The target here is a polyketide cyclase from Bacteria, possibly one domain of a longer protein; enzymes of this family help fold and close polyketide chains into rings. The binder is a minibinder of 89 residues, and it meets the target through two of its helices.

Target sequence: MKSYEVHRHIEAEPAVVWAALTDSDRLIAADTGIQRIDGRMELGDTFTLWSEAVPGRGFKTRVTLREAPLRMVWEGGLPAGLFRGVRSFTLTPSAGGTDFVMREEFTGPMLALIWRNMPDLQPHFDTFAEGLGRTTEATR

Starting binder sequence: DDDDNDEKEEKEKELKLEFQAEVILIYIRAILIIKKINKIIKKYSKDDDEEGKKIIEALKKLISKVLMDAMQKMDDLEDEFEEKIKKLQ

The site on the target is mostly greasy, with charge at one side. Its helical part offers Met110, Leu113, Ile114 and Asn117. Strands supply Phe59, Lys60, Gly77 and Leu78, and loops add Arg57, Pro79, Ala80, Leu82 and Pro109. On the binder, helix 1 faces this with Phe19, Val23, Ile24, Tyr27 and Ile34. Helix 2 brings Ile63, Ser64, Leu67, Met68, Met71 and Met74, plus two acids, Asp75 against the target's Arg57 and Asp79 against its Lys60.

Everything below, structures and outcomes alike, is computed by a prediction model, and no experiment has checked it. Each mutant is compared with the parent, meaning the best design so far.

The first mutant carries three mutations: Tyr27 to Phe, Ile63 to Leu and Met71 to Asp. In the parent, Tyr27 sits on the target's Leu82 and Met110, Ile63 on Asn117, and Met71 on Arg57 and Leu78. All told, the triple variant is predicted to bind the target far more weakly, so the parent stays. The model can't place this binder with any confidence, which leaves no new contacts to read. A charged Asp71 facing greasy Leu78 is a plausible culprit, but the three mutations can't be separated.

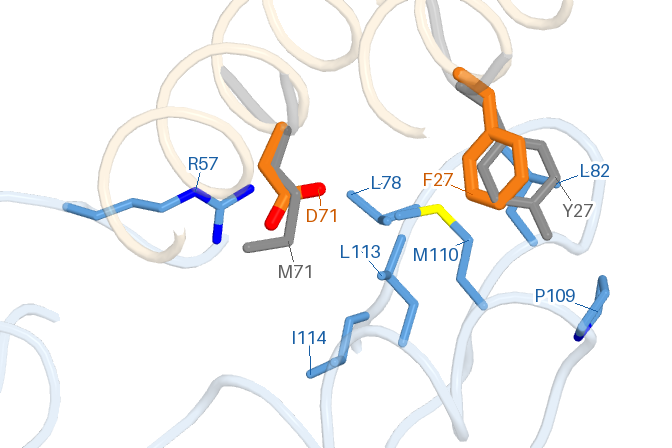
Tyr27 to Phe and Met71 to Asp, laid onto the earlier design's pose, with the old side chains gray, the new ones orange and target residues including Leu78, Leu82 and Met110 blue. The close-ups each come from a single predicted structure, whose polar contacts are dashed; the description keeps to bonds found in a majority of the models.

Next comes a single mutation in helix 1, Ala30 to Leu. Ala30 has no steady contact with the target. Scored the Ala30 to Leu variant; predicted verdict: beneficial, and this mutant becomes the new parent. Leu30 now packs against the target's Leu113. The likely reason is simple: a larger greasy side chain covers a greasy residue that alanine is too small to reach.

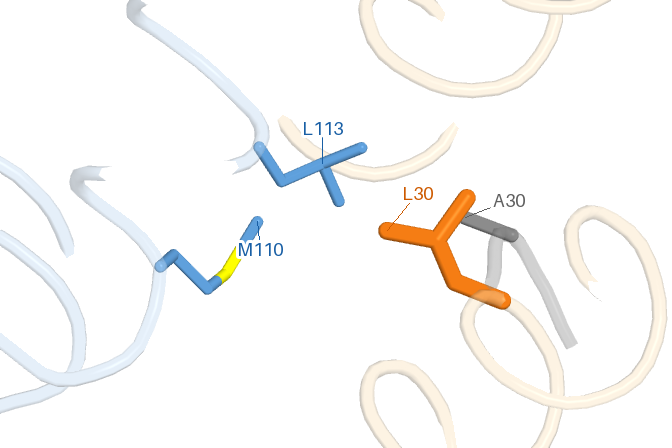
Ala30 to Leu, drawn with the target's Met110 and Leu113.

Glu80 to Asp is a mutation in helix 2, at a residue that makes no steady contact with the target. It appears to have no effect on predicted binding, and the parent stays. Asp80 doesn't touch the target either. Both side chains are acids of similar size, away from the interface, so there is little here for the target to notice.

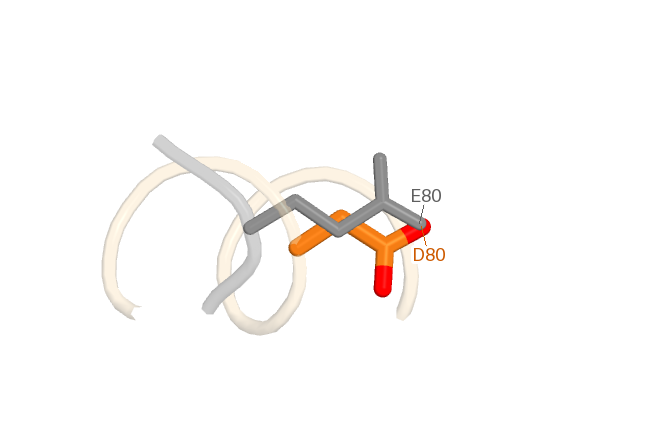
Glu80 to Asp, with no target residue close enough to be drawn.

The following mutant puts tyrosine at three positions: Phe19 to Tyr, Ile63 to Tyr and Met71 to Tyr. Phe19 lies on the target's Pro79, Ile63 only grazes Asn117, and Met71 packs against Arg57, Leu78 and Ile114. Predicted affinity following these three mutations turns out far lower, so the parent is kept. Oddly, the contact list grows. Tyr19 stays on Pro79, while Tyr63 hydrogen-bonds to the backbone of Leu113 and packs on Arg116 and Asn117. Tyr71 reaches Arg57, Phe59, Leu78, Phe83 and Ile114, and the binder's Gln72 picks up a hydrogen bond to Arg57. The only listed loss is Val23's contact with Ala80. These contacts don't explain the drop, and no single tyrosine can be blamed.

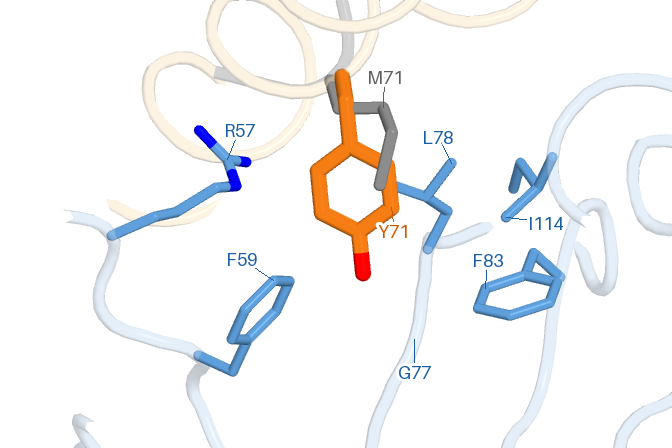
Met71 to Tyr, drawn with target residues including Arg57, Phe59, Leu78, Phe83 and Ile114.

Another triple mutant combines Ile31 to Met in helix 1 with Met71 to Ile and Asp75 to Leu in helix 2. Ile31 has no steady contact, Met71 packs on the target's Arg57, Leu78 and Ile114, and Asp75 holds a salt bridge with Arg57. On the matter of these three mutations together, predicted binding improves, and the mutant becomes the parent. Met31 now lightly touches Leu113, Ile71 keeps Leu78 and Ile114, and Leu75 packs on Leu78. The binder's Gln72 hydrogen-bonds to Arg57, while Met74 lets go of Leu78. Perhaps the extra greasy cover on Leu78 outweighs the lost salt bridge, though the three mutations share whatever credit there is.

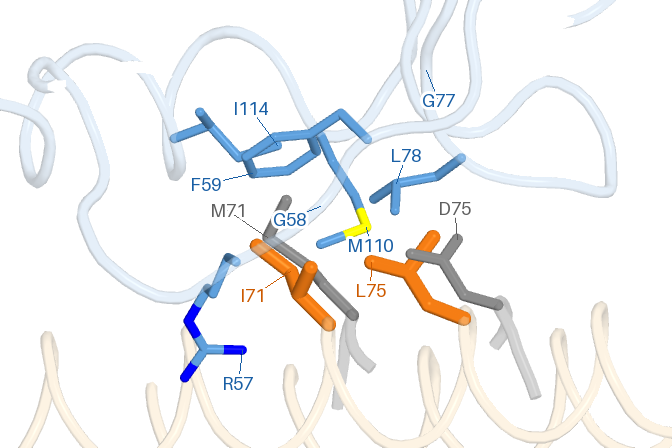
Met71 to Ile and Asp75 to Leu, drawn with target residues including Arg57, Phe59, Leu78 and Ile114.

Asp79 to Asn tests a charged contact in helix 2, where Asp79 forms a salt bridge with the target's Lys60. For this variant, predicted binding probably persists unchanged, and the parent stays. Asn79 still reaches Lys60, now through a hydrogen bond. It seems a polar partner without the charge does well enough for this lysine.

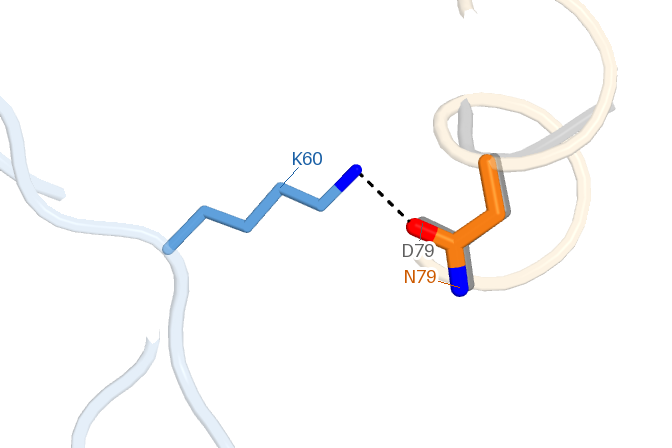
Asp79 to Asn, drawn with the target's Lys60.

Ser64 to Ala is also in helix 2. Ser64 hydrogen-bonds to the target's Asn117. All told, the Ser64 to Ala variant is predicted to bind the target no differently, so it isn't carried forward. Ala64 can't make that hydrogen bond through its side chain and only skims Asn117. By inference, this one polar contact adds little to the predicted binding.

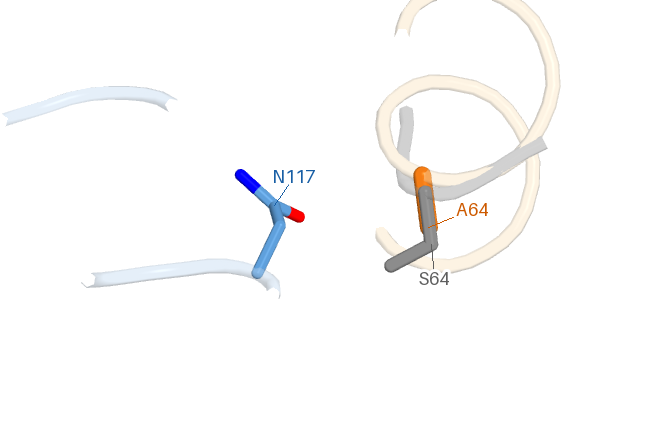
Ser64 to Ala, drawn with the target's Asn117.

The next mutant has three mutations in helix 2: Ile63 to Tyr, Gln72 to Asp and Glu78 to Lys. Ile63 makes slight contact with the target's Leu113 and Asn117, Gln72 hydrogen-bonds to Arg57, and Glu78 sits loosely by Lys60 and Pro79. Scored the triple variant; predicted verdict: inconsequential, and the parent stays. Tyr63 hydrogen-bonds to the backbone of Leu113 and packs on Leu113 and Arg116, Asp72 forms a salt bridge with Arg57, and Lys78 has no steady contact. Elsewhere Met31 gains Leu113 and Asn38 hydrogen-bonds to Arg116, but Leu30 and Ile34 both lose their hold on Leu113. The gains and losses may simply offset each other.

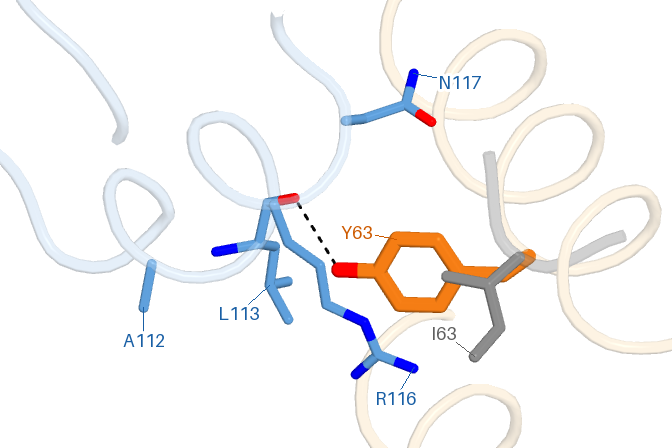
Ile63 to Tyr, drawn with the target's Ala112, Leu113, Arg116 and Asn117.

Ile71 to Phe returns to the middle of helix 2, this time as a single mutation. Ile71 packs on the target's Leu78 and Ile114. The mutation appears to impair predicted binding, so the parent is kept. Phe71 holds both of those contacts and adds Phe59, and Met74 regains Leu78, while Ile24 loses Ala80. More contact doesn't mean a better prediction here. A likely reading is that the bulkier aromatic ring suits this spot less well than compact isoleucine.

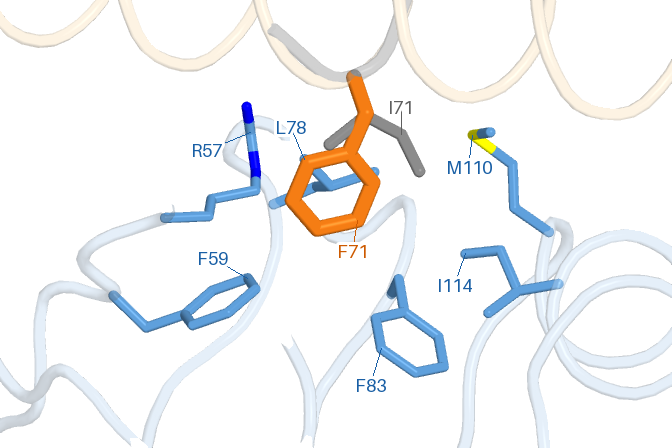
Ile71 to Phe, drawn with target residues including Phe59, Leu78, Phe83, Met110 and Ile114.

Val23 to Ala trims a helix 1 residue that packs on the target's Pro79 and Ala80. Predicted affinity following Val23 to Ala turns out unchanged, and the parent stays. Ala23 keeps Pro79 but gives up Ala80. The binder's Gln20 takes over at Ala80, Met74 packs on Leu78 and Glu78 on Lys60. Those neighbors may make up for the smaller side chain.

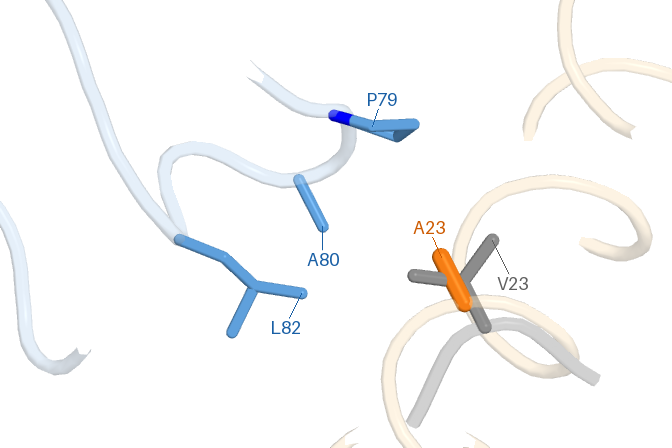
Val23 to Ala, drawn with the target's Pro79, Ala80 and Leu82.

Now a mutant with Ile34 to Arg, Met74 to Phe and Glu82 to Ser. Ile34 packs on the target's Leu113, Met74 on Pro79, Leu82 and Met110, and Glu82 both packs on Lys60 and forms a salt bridge with it. On the matter of this trio, predicted binding suffers, and the parent remains. Arg34 still lies on Leu113 but comes close to the target's Arg116, which has the same charge. Phe74 keeps its three contacts and adds Leu78, while Ser82 hardly meets Lys60. Val23 gains Leu82 and Glu78 gains Lys60, but Ile24 loses Ala80, Ile71 loses Ile114 and Leu75 loses Leu78. Repulsion between the two arginines is a reasonable suspect, though nothing isolates it from the other two mutations.

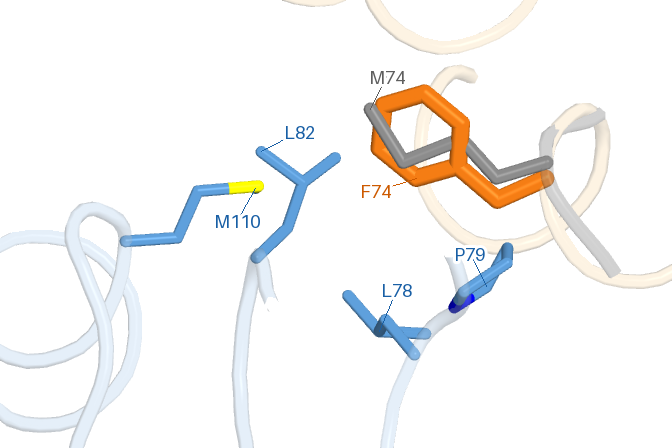
Met74 to Phe, drawn with the target's Leu78, Pro79, Leu82 and Met110.

Gln72 to Glu changes the helix 2 residue that hydrogen-bonds to the target's Arg57. For this variant, predicted binding to the target probably holds steady, so the parent stays. Glu72 forms a salt bridge with Arg57, and Ile24 gains Leu82. Glutamine already gives this arginine a polar partner, which may be why adding a charge brings nothing extra.

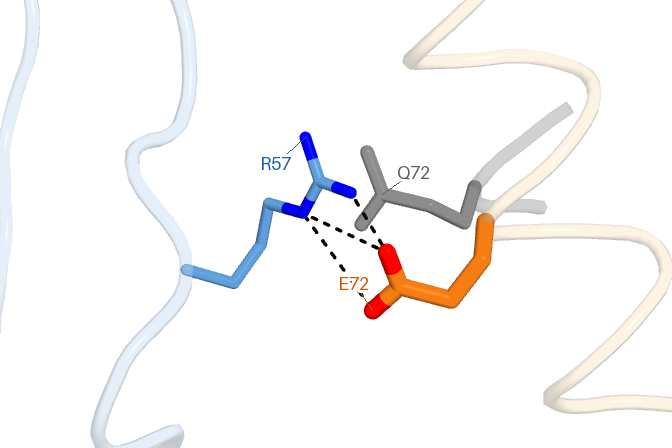
Gln72 to Glu, drawn with the target's Arg57.

The next mutant pairs Val23 to Ala, seen before, with Ser64 to Gly and Glu82 to Asp. Val23 packs on the target's Pro79 and Ala80, Ser64 hydrogen-bonds to Asn117, and Glu82 packs on and salt-bridges Lys60. All told, this triple variant is predicted to bind about as well as the parent, which stays. Ala23 keeps only Pro79, Gly64 just brushes Asn117, and Asp82 retains both the packing and the salt bridge. Gln20 again covers Ala80, with Met74 on Leu78 and Glu78 on Lys60. The small losses at 23 and 64 seem to be tolerated even together.

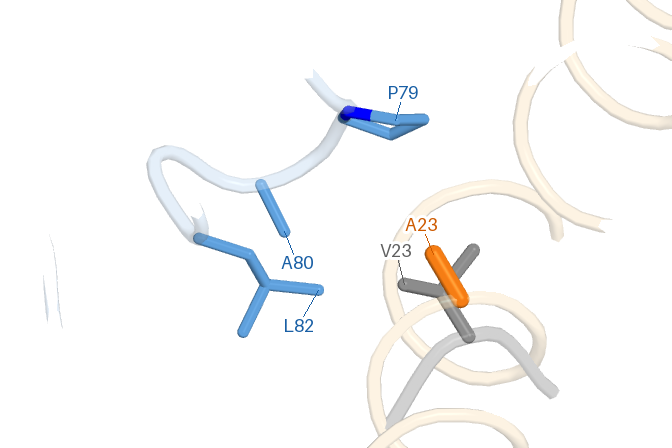
Val23 to Ala in the triple mutant, drawn with the target's Pro79, Ala80 and Leu82.

The same three positions change again, more drastically: Val23 to Ser, Ser64 to Arg and Glu82 to Tyr. The parent's contacts are as just described. Scored this variant; predicted verdict: inconsequential, with no change of parent. Ser23 stays on Pro79 without Ala80, Arg64 packs on Asn117, and Tyr82 lies on the target's Thr46 and Lys60 without a salt bridge. Gln20, Met74 and Glu78 make the same compensating contacts as before. These positions look permissive, probably because each swap still leaves some contact in place.

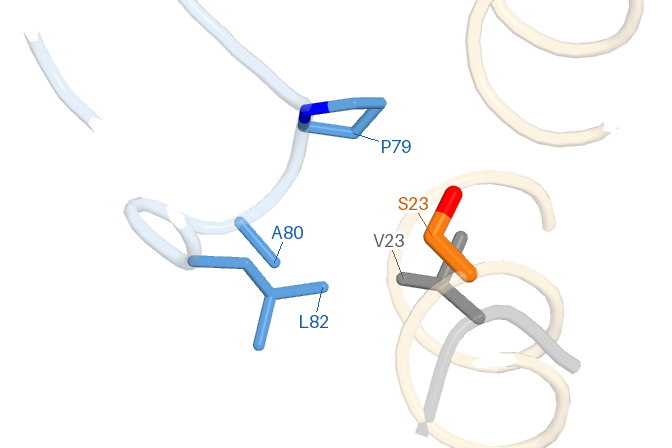
Val23 to Ser, drawn with the target's Pro79, Ala80 and Leu82.

Glu82 to Asp also appears alone. Glu82 packs on the target's Lys60 and forms a salt bridge with it. The mutation appears to have no effect on predicted binding, and the parent stays. Asp82 keeps the salt bridge but loses the packing, as might be expected of a shorter acid with the same charge.

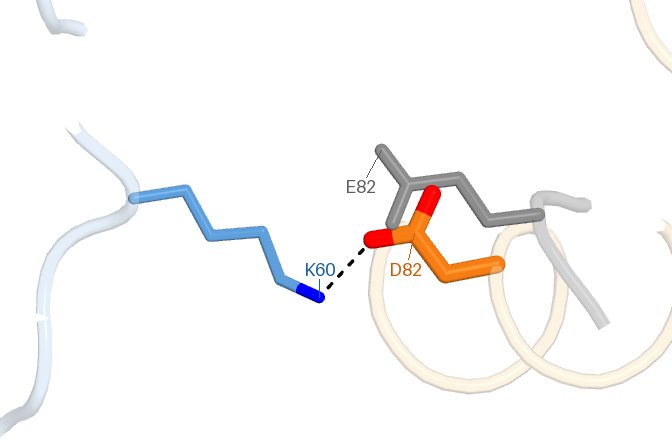
Glu82 to Asp, drawn with the target's Lys60.

Phe19 to Glu swaps an aromatic residue of helix 1, packed on the target's Pro79, for an acid. Predicted affinity following Phe19 to Glu turns out about the same, so the parent stays. Glu19 has only a faint contact with Pro79, and Ile24 loses Ala80. The lost contacts don't show up in the outcome, which suggests that Phe19 contributes little.

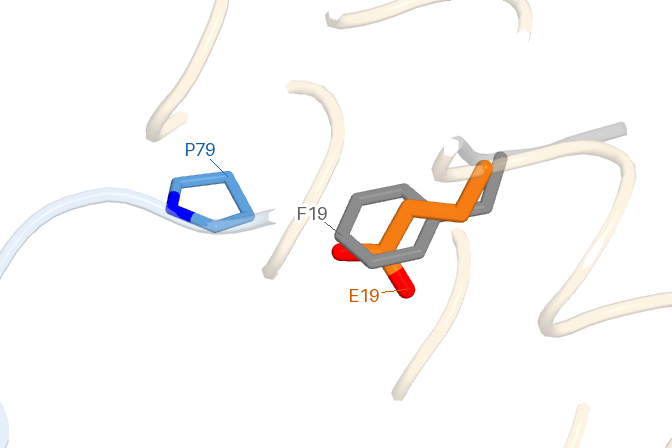
Phe19 to Glu, drawn with the target's Pro79.

Glu82 to Arg reverses the charge opposite the target's Lys60, where Glu82 both packs and forms a salt bridge. On the matter of Glu82 to Arg, predicted binding is unaffected, and the parent is kept. Arg82 still packs on Lys60, though the salt bridge is gone. One might expect two positive charges to clash, so the salt bridge probably carries little weight in the prediction.

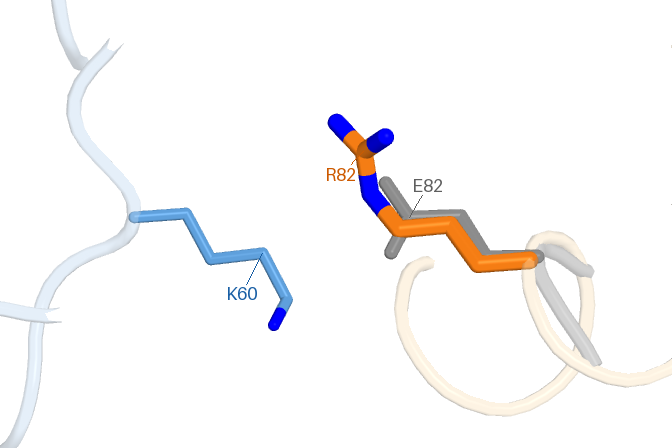
Glu82 to Arg, drawn with the target's Lys60.

Leu30 to Pro goes back to helix 1, where Leu30 packs on the target's Leu113. For this variant, predicted binding to the target probably deteriorates, and by a large margin, so the parent stays. Pro30 has no steady contact with the target. Gln20 gains Ala80 while Ile24 loses it. Besides losing the leucine's contact, proline fits poorly inside a helix, so it may well disturb helix 1 itself.

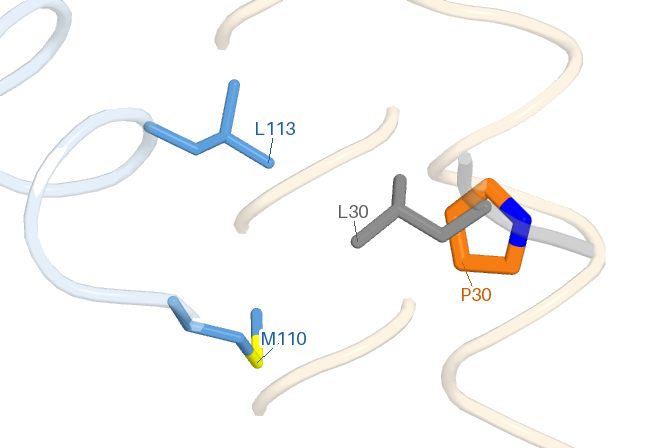
Leu30 to Pro, drawn with the target's Met110 and Leu113.

That leaves the parent from the Ile31, Met71 and Asp75 mutant as the best design overall. It differs from the start by Ala30 to Leu, Ile31 to Met, Met71 to Ile and Asp75 to Leu, and it is predicted to bind far better than the starting design, with a confidently modelled interface.

Final binder sequence: DDDDNDEKEEKEKELKLEFQAEVILIYIRLMLIIKKINKIIKKYSKDDDEEGKKIIEALKKLISKVLMDAIQKMLDLEDEFEEKIKKLQ

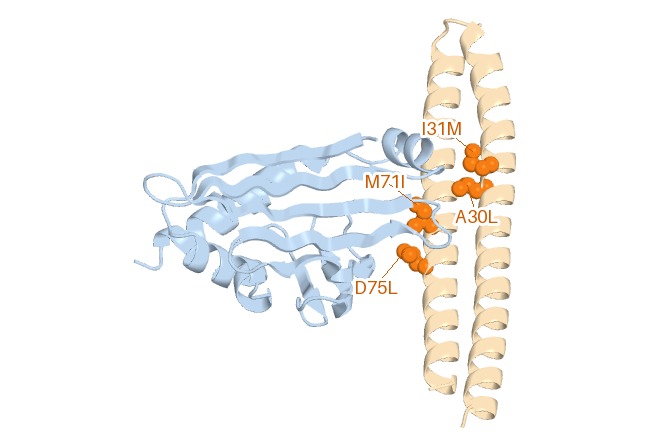
The whole final complex, with the target pale blue, the binder pale orange and the side chains that differ from the start shown as orange spheres.

So what does this target want from a binder? The predictions favor a greasy core on both helices. The clearest position is 30, where leucine on the target's Leu113 beats alanine and proline is strongly disfavored. At 71, facing Leu78 and Ile114, compact isoleucine is preferred over phenylalanine; tyrosine and aspartate there appear only in mutants that do far worse, alongside other mutations. Leucine at 75, against Leu78, looks useful, but it arrives together with the changes at 31 and 71, so its own share is unknown.

Ile24, Tyr27, Ile34, Leu67 and Met74 complete the greasy surface. Keeping them is the cautious choice, since Ile24 and Leu67 are never varied and the others change only in mixed mutants that do worse. Arginine at 34 is best avoided as a precaution, given the target's Arg116 nearby.

The polar rim is more forgiving. Position 72 suits a partner for Arg57, and glutamine or glutamate serves equally well. Position 79 accepts aspartate or asparagine beside Lys60, and 82 tolerates even arginine. Positions 19, 23 and 64 also take substitutions with little predicted cost. The predictions therefore favor spending design effort on well-fitted greasy contacts with Leu113, Leu78 and Ile114 before polishing salt bridges at the edge, and they warn against judging a mutant by its number of contacts alone.